# A nanobody against a bacterial Pleckstrin homology domain

The nanobody covered a surface of strands and adjoining loops, where hydrophobic side chains lay among charged ones. This surface belonged to a bacterial Pleckstrin homology domain-containing protein from Microbacteriaceae.

Target sequence: MAQITRDGSDAVVTLSVFEKVEGLLASTRFSLSNVTSVEVLDDAHEQIKGWGRDFKLAGRYVPDTTAVGTFRNGEERGITLALVHSDTPRGLRIELSGEPYSRVVIGLADPETTKAEVFDD

Starting nanobody: QVQLQESGGGLVQAGGSLRLSCAVSGSFFSILETGWYRQAPGKQREFVASINSGGSINYRDSVKGRFTISRDNAKNTVYLQMNSLKPEDTAVYYCNAVVFRYDSNGNVADYWGQGTQVTVSS

Computed backbone of the complex, before any changes:
Amino acid sequence: MAQITRDGSDAVVTLSVFEKVEGLLASTRFSLSNVTSVEVLDDAHEQIKGWGRDFKLAGRYVPDTTAVGTFRNGEERGITLALVHSDTPRGLRIELSGEPYSRVVIGLADPETTKAEVFDD
Amino acid sequence: QVQLQESGGGLVQAGGSLRLSCAVSGSFFSILETGWYRQAPGKQREFVASINSGGSINYRDSVKGRFTISRDNAKNTVYLQMNSLKPEDTAVYYCNAVVFRYDSNGNVADYWGQGTQVTVSS
Repeated sequence: MAQITRDGSDAVVTLSVFEKVEGLLASTRFSLSNVTSVEVLDDAHEQIKGWGRDFKLAGRYVPDTTAVGTFRNGEERGITLALVHSDTPRGLRIELSGEPYSRVVIGLADPETTKAEVFDD
Repeated sequence: QVQLQESGGGLVQAGGSLRLSCAVSGSFFSILETGWYRQAPGKQREFVASINSGGSINYRDSVKGRFTISRDNAKNTVYLQMNSLKPEDTAVYYCNAVVFRYDSNGNVADYWGQGTQVTVSS
């Protein structure tokens, strides 16, 4: 299961071996100064609803349940890193500026604690 | 690193045509998507057209039927054929590429060209 932690001025997204293989991904890092918002998601599956094949640039998508990989944001044309699994509906939506990804959507068991520990001062 | 070089811009009268080219060079594992954006003075950069690695094509509504995106994978080059040009198409046109690379800092990189000026006179 992917985790997100703080390392100094950066956030680090650490992936499981399964996520790396299925998503064609490596672990990634972004500057906390490039974060424009962090939102707790009560249902991360709603974030991926309706994505389909046209949104996927690389990785795995299963309707209503799973998005692991690199996806194009709809009208905004940004690039989303998605780490959403069927068994982890709660999570975070992280908006970025000045990074290769413009958005990260990550399923987390305790998104409020992760938000406080990584993104709050 | 990856470099994008646009060419083909210029001055043309309304109703005319231009063909933009963008060559992608450098070190990358694969290209996930290429596309064209444009920015007029004092306006936000806006999407024009894209083609992804699977061949799916998207256009801004205002250019559908007038603009055609295509690519030559052997040359790592993307093209934008612009027909029936209008004064409102006047902008700097930027090439964009999303590439996958092995990098300790991330999975993808988003690269932009320096832009090529397109001016459509009435």

All structures and effects described here came from computation, not from experiment. Residues are numbered sequentially along each chain, without an antibody numbering scheme.

At the start, the binder's first antigen-binding loop, CDR1, rested on target L57 and formed salt bridges with target R72 and R77. Framework residues Y37 and F47 also lay against that R77, while CDR3 reached target L24, A26, T28, I79 and Y101. Each step mutated the best design so far.

## CDR2 beside target D54

The first step, S56K in CDR2, left predicted binding about the same. The serine had only grazed target D54, whereas the lysine lay against it and formed a salt bridge. An exposed ion pair may gain little once the costs of shedding water and ordering a flexible side chain are paid. The mutation was not kept.

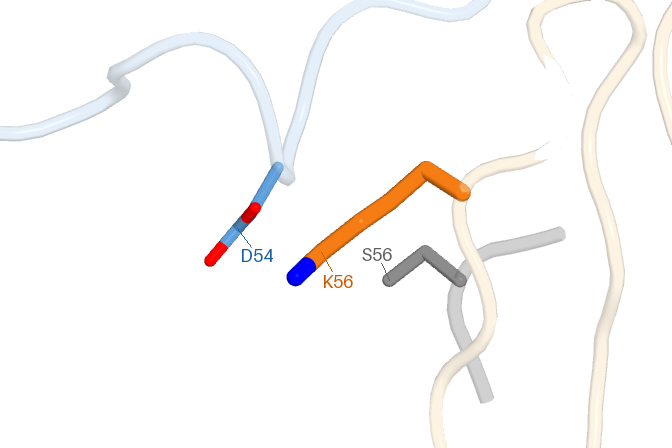
Binder S56K beside target D54, with the old side chain in gray, the new one in orange and the target in blue. In every panel, a dashed line is a polar contact in that particular model; a bond that most other predictions lack is treated as absent in the text.

S56R also came out level with the starting design in the prediction. Arginine made the same kinds of contact with target D54 as lysine had. Two different cations thus formed a plausible salt bridge without a clear benefit, and the binder kept S56.

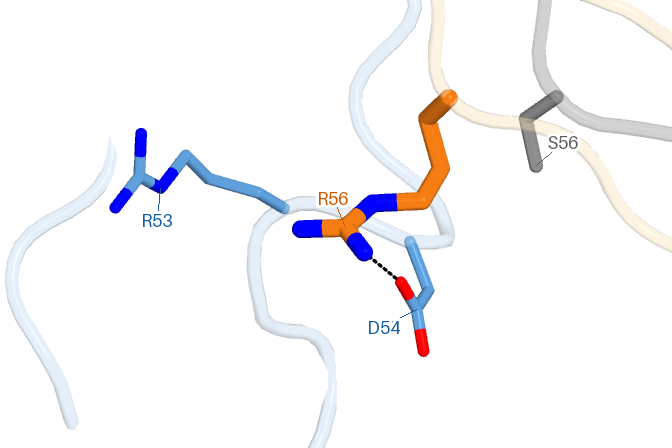
Binder S56R with target R53 and D54.

## CDR1 and the target's strands

L32I and E33G in CDR1, together with A109G in CDR3, were predicted to boost binding. Binder L32 had rested on target L57, while the branched isoleucine met the strand residue T70. Binder E33 had contacted target L57 and paired with R72 and R77; glycine gave up those salt bridges and only brushed L57 and R72. Binder position 109 made no lasting contact before or after.

The nanobody also shifted. Its T34 gained a backbone hydrogen bond to target R72, its F47 met target F55, and its N52 met target L57, while its N107 let go of target A26. Removing the glutamate may have allowed a better overall fit, although no single mutation could be credited. All three were carried forward.

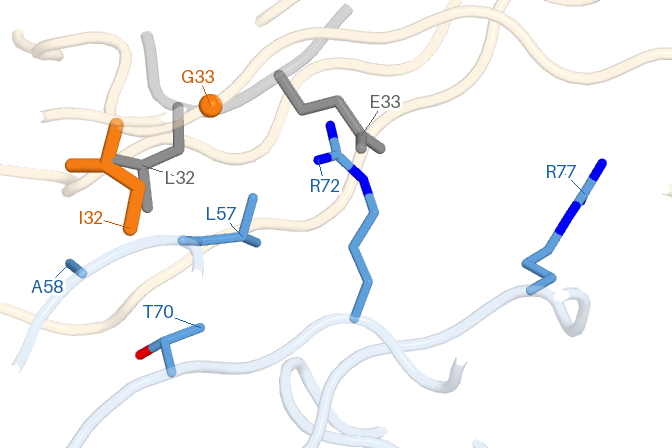
Binder L32I and E33G with target L57, A58, T70, R72 and R77.

## The loops around target L57 and I79

With V98A and D110E in CDR3, the modelled interaction got much weaker. Binder V98 had touched both L57 and I79 of the target, and binder D110 had leaned on I79. The variant could not be placed reliably, so its contacts were unknown. Alanine may have left a hydrophobic gap, or the longer glutamate may have fitted poorly. Neither was kept.

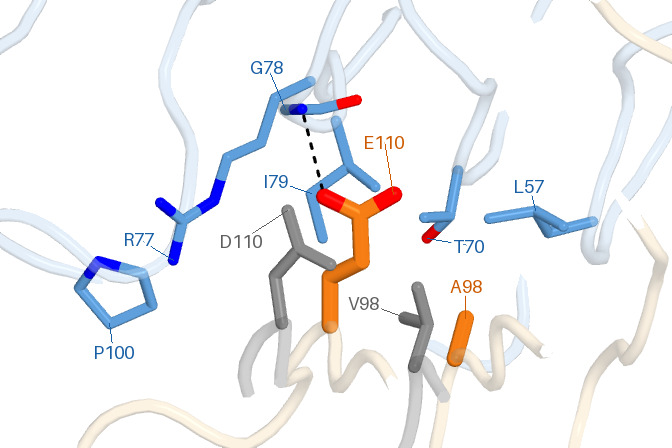
Binder V98A and D110E with target L57, T70, R77 and I79.

The combination of S53A in CDR2 with G106Y and D110Q in CDR3 came out far behind in the prediction. Binder S53 had hydrogen-bonded to the backbone of target L57, G106 had skimmed target A26, and D110 had contacted target I79. No dependable pose emerged, and the set was dropped. Loss of the serine hydroxyl, a bulky ring replacing a flexible glycine and the longer side chain at 110 were all possible causes.

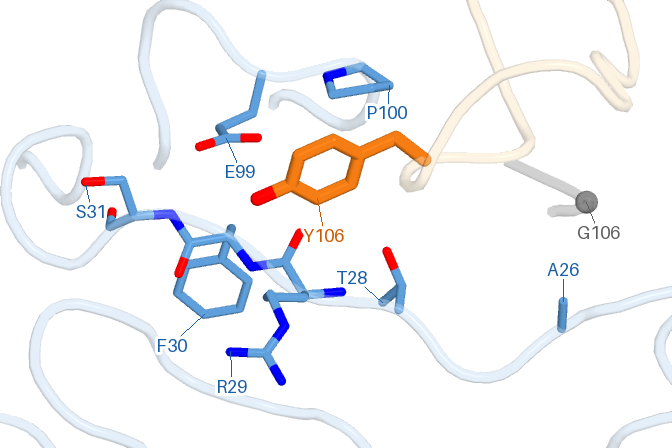
Binder G106Y, laid onto the earlier design's pose, near target A26, T28, F30 and P100.

G33Y in CDR1, with S53R and N58D in CDR2, was predicted to diminish binding. The tyrosine made fuller contact with target L57 than glycine had. However, binder R53 lost the serine's hydrogen bonds to the L57 backbone and only grazed target L24. Binder N58 had lain against target D54 and bonded to its backbone, whereas aspartate made no stable contact, plausibly because its side chain cannot donate that bond and shares the target residue's charge.

The pose moved as well. Binder R45 gained contacts with target E76 and R77, and binder D110 formed a salt bridge with target R72. In exchange, binder T34 and N52 lost their hydrogen bonds to target R72 and K56, and binder F47 left target F55. The new contacts apparently did not repay the losses, and the best design so far stood.

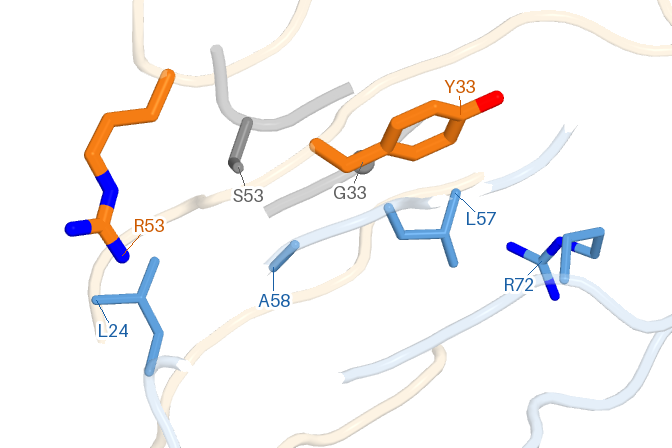
Binder G33Y and S53R with target L24, L57, A58 and R72.

## CDR3 at target Y101

V108Q alone made the modelled interaction far weaker. This CDR3 valine had sat against target Y101, and the glutamine variant had no trustworthy placement. A compact nonpolar side chain probably suited the aromatic ring better than a longer, flexible amide that needs hydrogen-bond partners. Valine stayed.

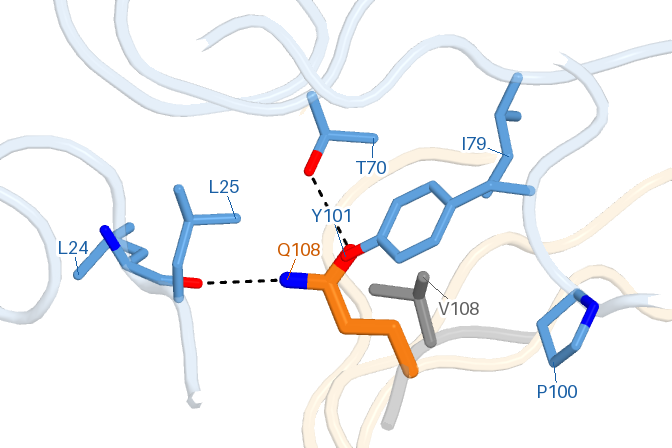
Binder V108Q with target L24, I79, P100 and Y101.

## Backbone contacts at target K56 and R72

N52K in CDR2 fell far behind in the prediction. The asparagine had hydrogen-bonded to the backbone of target K56 while resting on L57. With lysine, the model found no reliable binding arrangement. The longer, charged side chain probably could not reproduce the short amide's close fit, and N52 was retained.

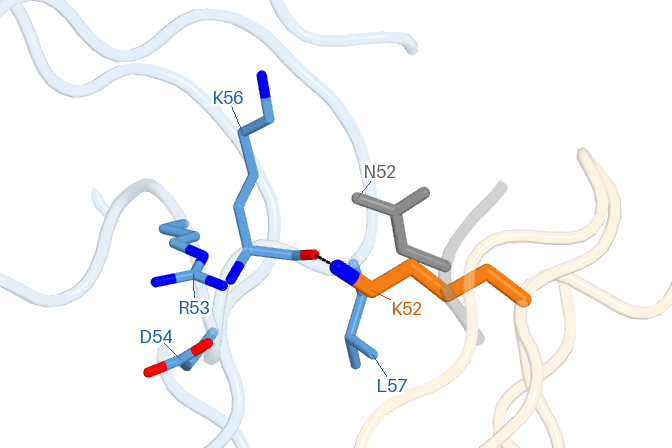
Binder N52K with target R53, D54, K56 and L57.

T34V in CDR1, combined with N105T and D110A in CDR3, was predicted to diminish binding sharply. Binder T34 had made a backbone hydrogen bond to target R72, N105 had lightly touched target A26, and D110 had lain on target I79. The variant's pose was uncertain, and it was discarded. Valine has nearly the shape of threonine without the hydroxyl, and alanine offers less surface than aspartate, but the contacts did not show which change mattered.

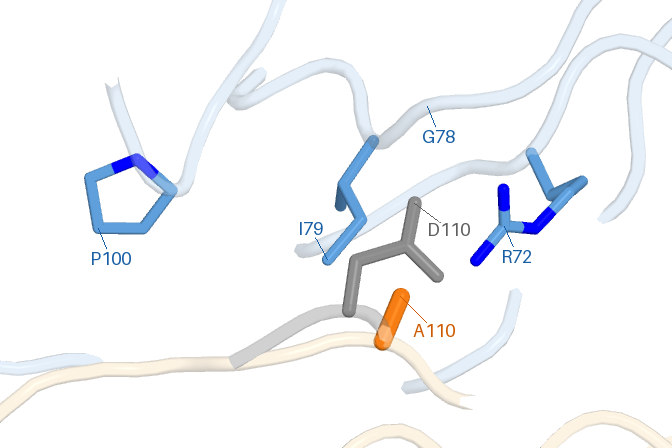
Binder D110A with target R72, G78, I79 and P100.

S50G in CDR2 came out ahead in the prediction and was carried forward. Serine had made only glancing contact with target R72, and glycine had no persistent contact, so the contacts did not explain the gain. One possibility was that removing the hydroxyl made room near the arginine or avoided burying a poorly paired polar group.

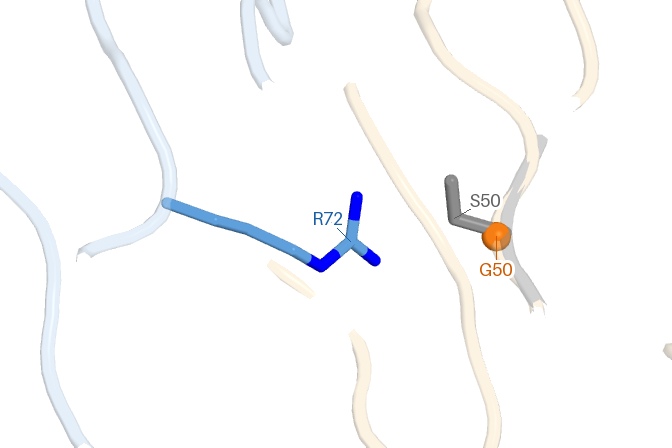
Binder S50G with target R72.

## The patch spanning target L57, T70, I79 and Y101

The modelled interaction became much weaker with V98E in CDR3. Valine had bridged target L57 and I79, and the glutamate variant could not be positioned with confidence. Placing a carboxylate between two aliphatic side chains would be expected to cost hydration without supplying a partner for the charge. The binder kept V98.

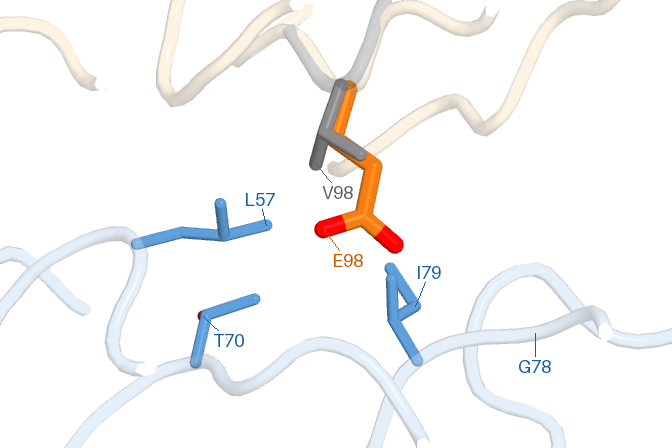
Binder V98E, laid onto the earlier design's pose, with target L57, T70, G78 and I79.

I32L and G33R in CDR1, plus V108A in CDR3, put the design far behind in the prediction. Binder I32 had contacted target A58 and T70, G33 had lain just within reach of target L57 and R72, and V108 had covered target I79 and Y101. No convincing pose remained, and none of the mutations was kept. Leucine at 32 had been compatible with the starting pose, so crowding by arginine or lost packing at 108 seemed likelier causes, though neither was isolated.

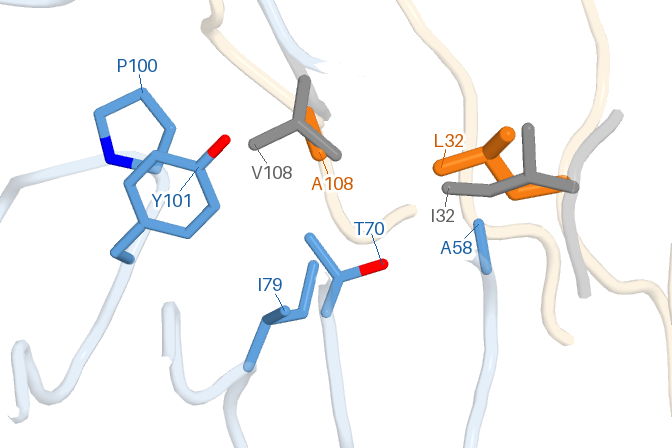
Binder I32L and V108A with target A58, T70, I79, P100 and Y101.

T34I in CDR1 and V98L in CDR3 were predicted to diminish binding greatly. The original residues had supplied the backbone hydrogen bond to target R72 and the packing against target L57 and I79, respectively. The variant had no reliable pose and was set aside. Both replacements were larger and hydrophobic, which suggested that extra nonpolar bulk was no substitute for the right shape.

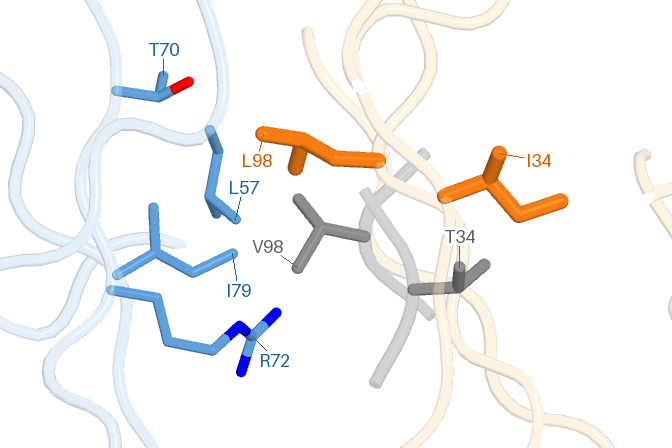
Binder T34I and V98L with target L57, T70, R72 and I79.

After I32T in CDR1 and N96R in CDR3, the modelled interaction was far weaker. Isoleucine had rested on target A58 and T70, and the asparagine had brushed target R72. The new contacts could not be established. Threonine may have provided too little nonpolar surface, or the new arginine may have crowded and repelled target R72. The best design so far was unchanged.

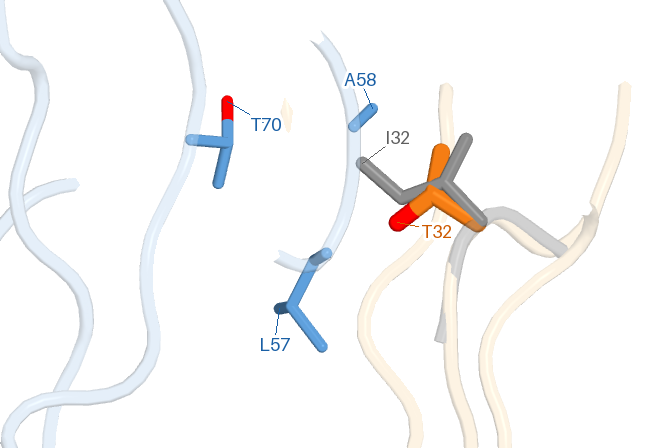
Binder I32T, laid onto the earlier design's pose, with target L57, A58 and T70.

The pair G33S in CDR1 and V108D in CDR3 came out far behind in the prediction. Glycine had only skimmed target L57 and R72, while valine had lain against target I79 and Y101. The variant lacked a credible pose and was dropped. A charge on that nonpolar patch was a likely cause, consistent with V108Q, although the serine could have contributed.

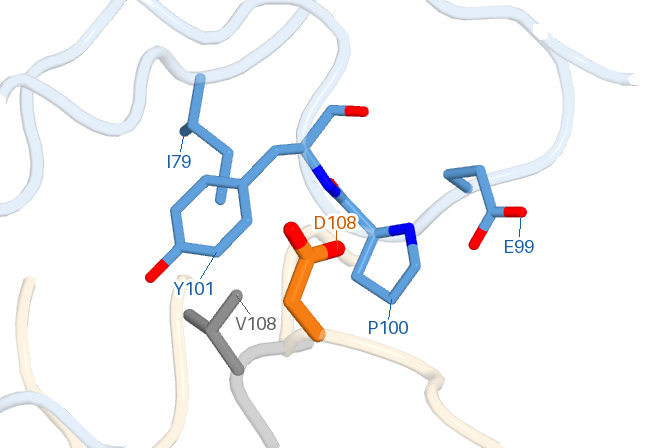
Binder V108D, laid onto the earlier design's pose, with target I79, E99, P100 and Y101.

## The target's loops at L24, R77 and K56

F100Y and D110N, both in CDR3, made the modelled interaction stronger. Binder F100 had by then no consistent target contact, and tyrosine just reached target L24, L25 and A26. Asparagine at 110 preserved the packing on target I79 and added a hydrogen bond to the backbone of target R77.

Asparagine is about the size of aspartate but can donate a hydrogen bond, which offered a plausible explanation, though the tyrosine's share could not be separated. Glutamate, glutamine and alanine at 110 had also appeared only alongside other mutations, so they gave no clean comparison. Both F100Y and D110N were carried forward.

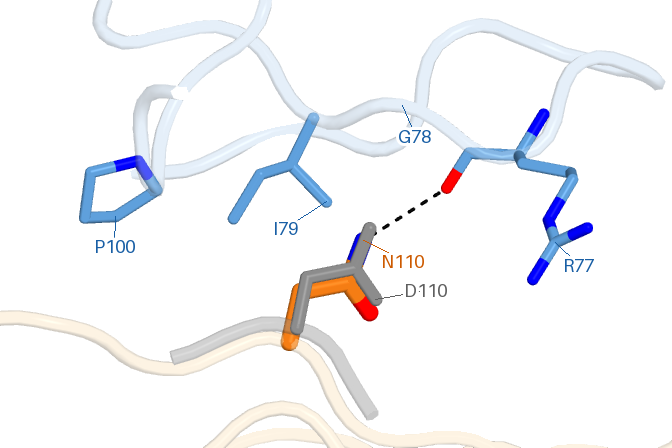
Binder D110N with target R77, G78, I79 and P100.

N52W in CDR2 was predicted to diminish binding severely. It replaced the amide that had bonded to the backbone of target K56 and lain against L57, and no dependable pose was found. Tryptophan and lysine differ greatly in chemistry, but both are larger than asparagine, suggesting that this site needed a small group with a well-placed hydrogen-bond donor. N52 stayed.

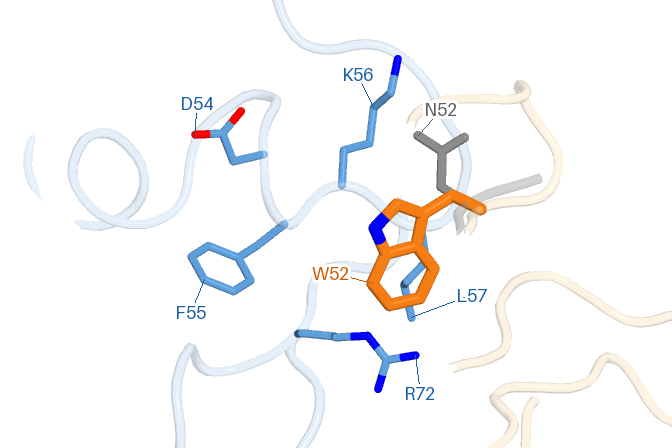
Binder N52W, laid onto the earlier design's pose, with target D54, F55, K56, L57 and R72.

## The whole interface

The best design overall carried L32I, E33G, S50G, F100Y, A109G and D110N. It came out far ahead of the start in the prediction, with a confidently modelled interface.

Final nanobody: QVQLQESGGGLVQAGGSLRLSCAVSGSFFSIIGTGWYRQAPGKQREFVAGINSGGSINYRDSVKGRFTISRDNAKNTVYLQMNSLKPEDTAVYYCNAVVYRYDSNGNVGNYWGQGTQVTVSS

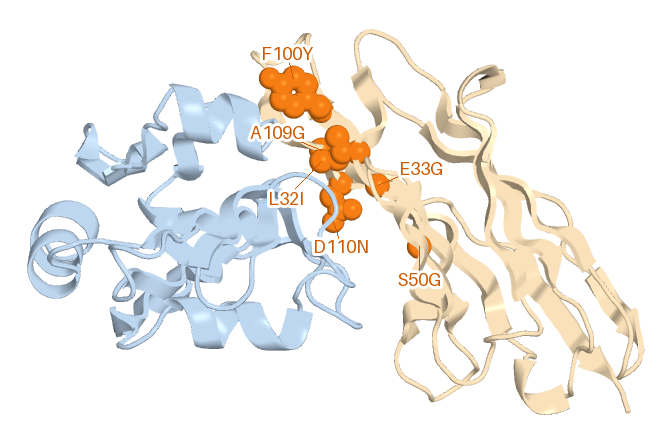
The final complex, with the target in pale blue, the binder in pale orange and the side chains that differ from the start as orange spheres.

The predictions favored compact, branched hydrophobic side chains over the target's nonpolar patch: binder I32 on target A58 and T70, V98 on target L57 and I79, and V108 on target Y101. They also favored glycine at binder position 50 and, with less direct evidence, at 33.

Around that patch, the favored design used short polar residues, mostly in hydrogen bonds involving backbone. Binder N52, S53, N58 and N110 bonded to the main chain of target K56, L57, D54 and R77, respectively, while binder T34 and N96 bonded to target R72. The framework contributed too, although no step tested it: binder Y37, F47 and R60 gathered around target E75, F47 also met target F55, and binder R45 and W112 lay against target R77.

The clearest things to avoid, according to single mutations, were a negative charge at binder position 98, a longer polar side chain at 108 and a large one at 52. Combined mutations also cautioned against resizing V98, shrinking V108, or replacing T34, S53 or N58. An added salt bridge from position 56 made no clear difference. On this surface, the predictions favored close fit and backbone hydrogen bonding over additional charge pairs.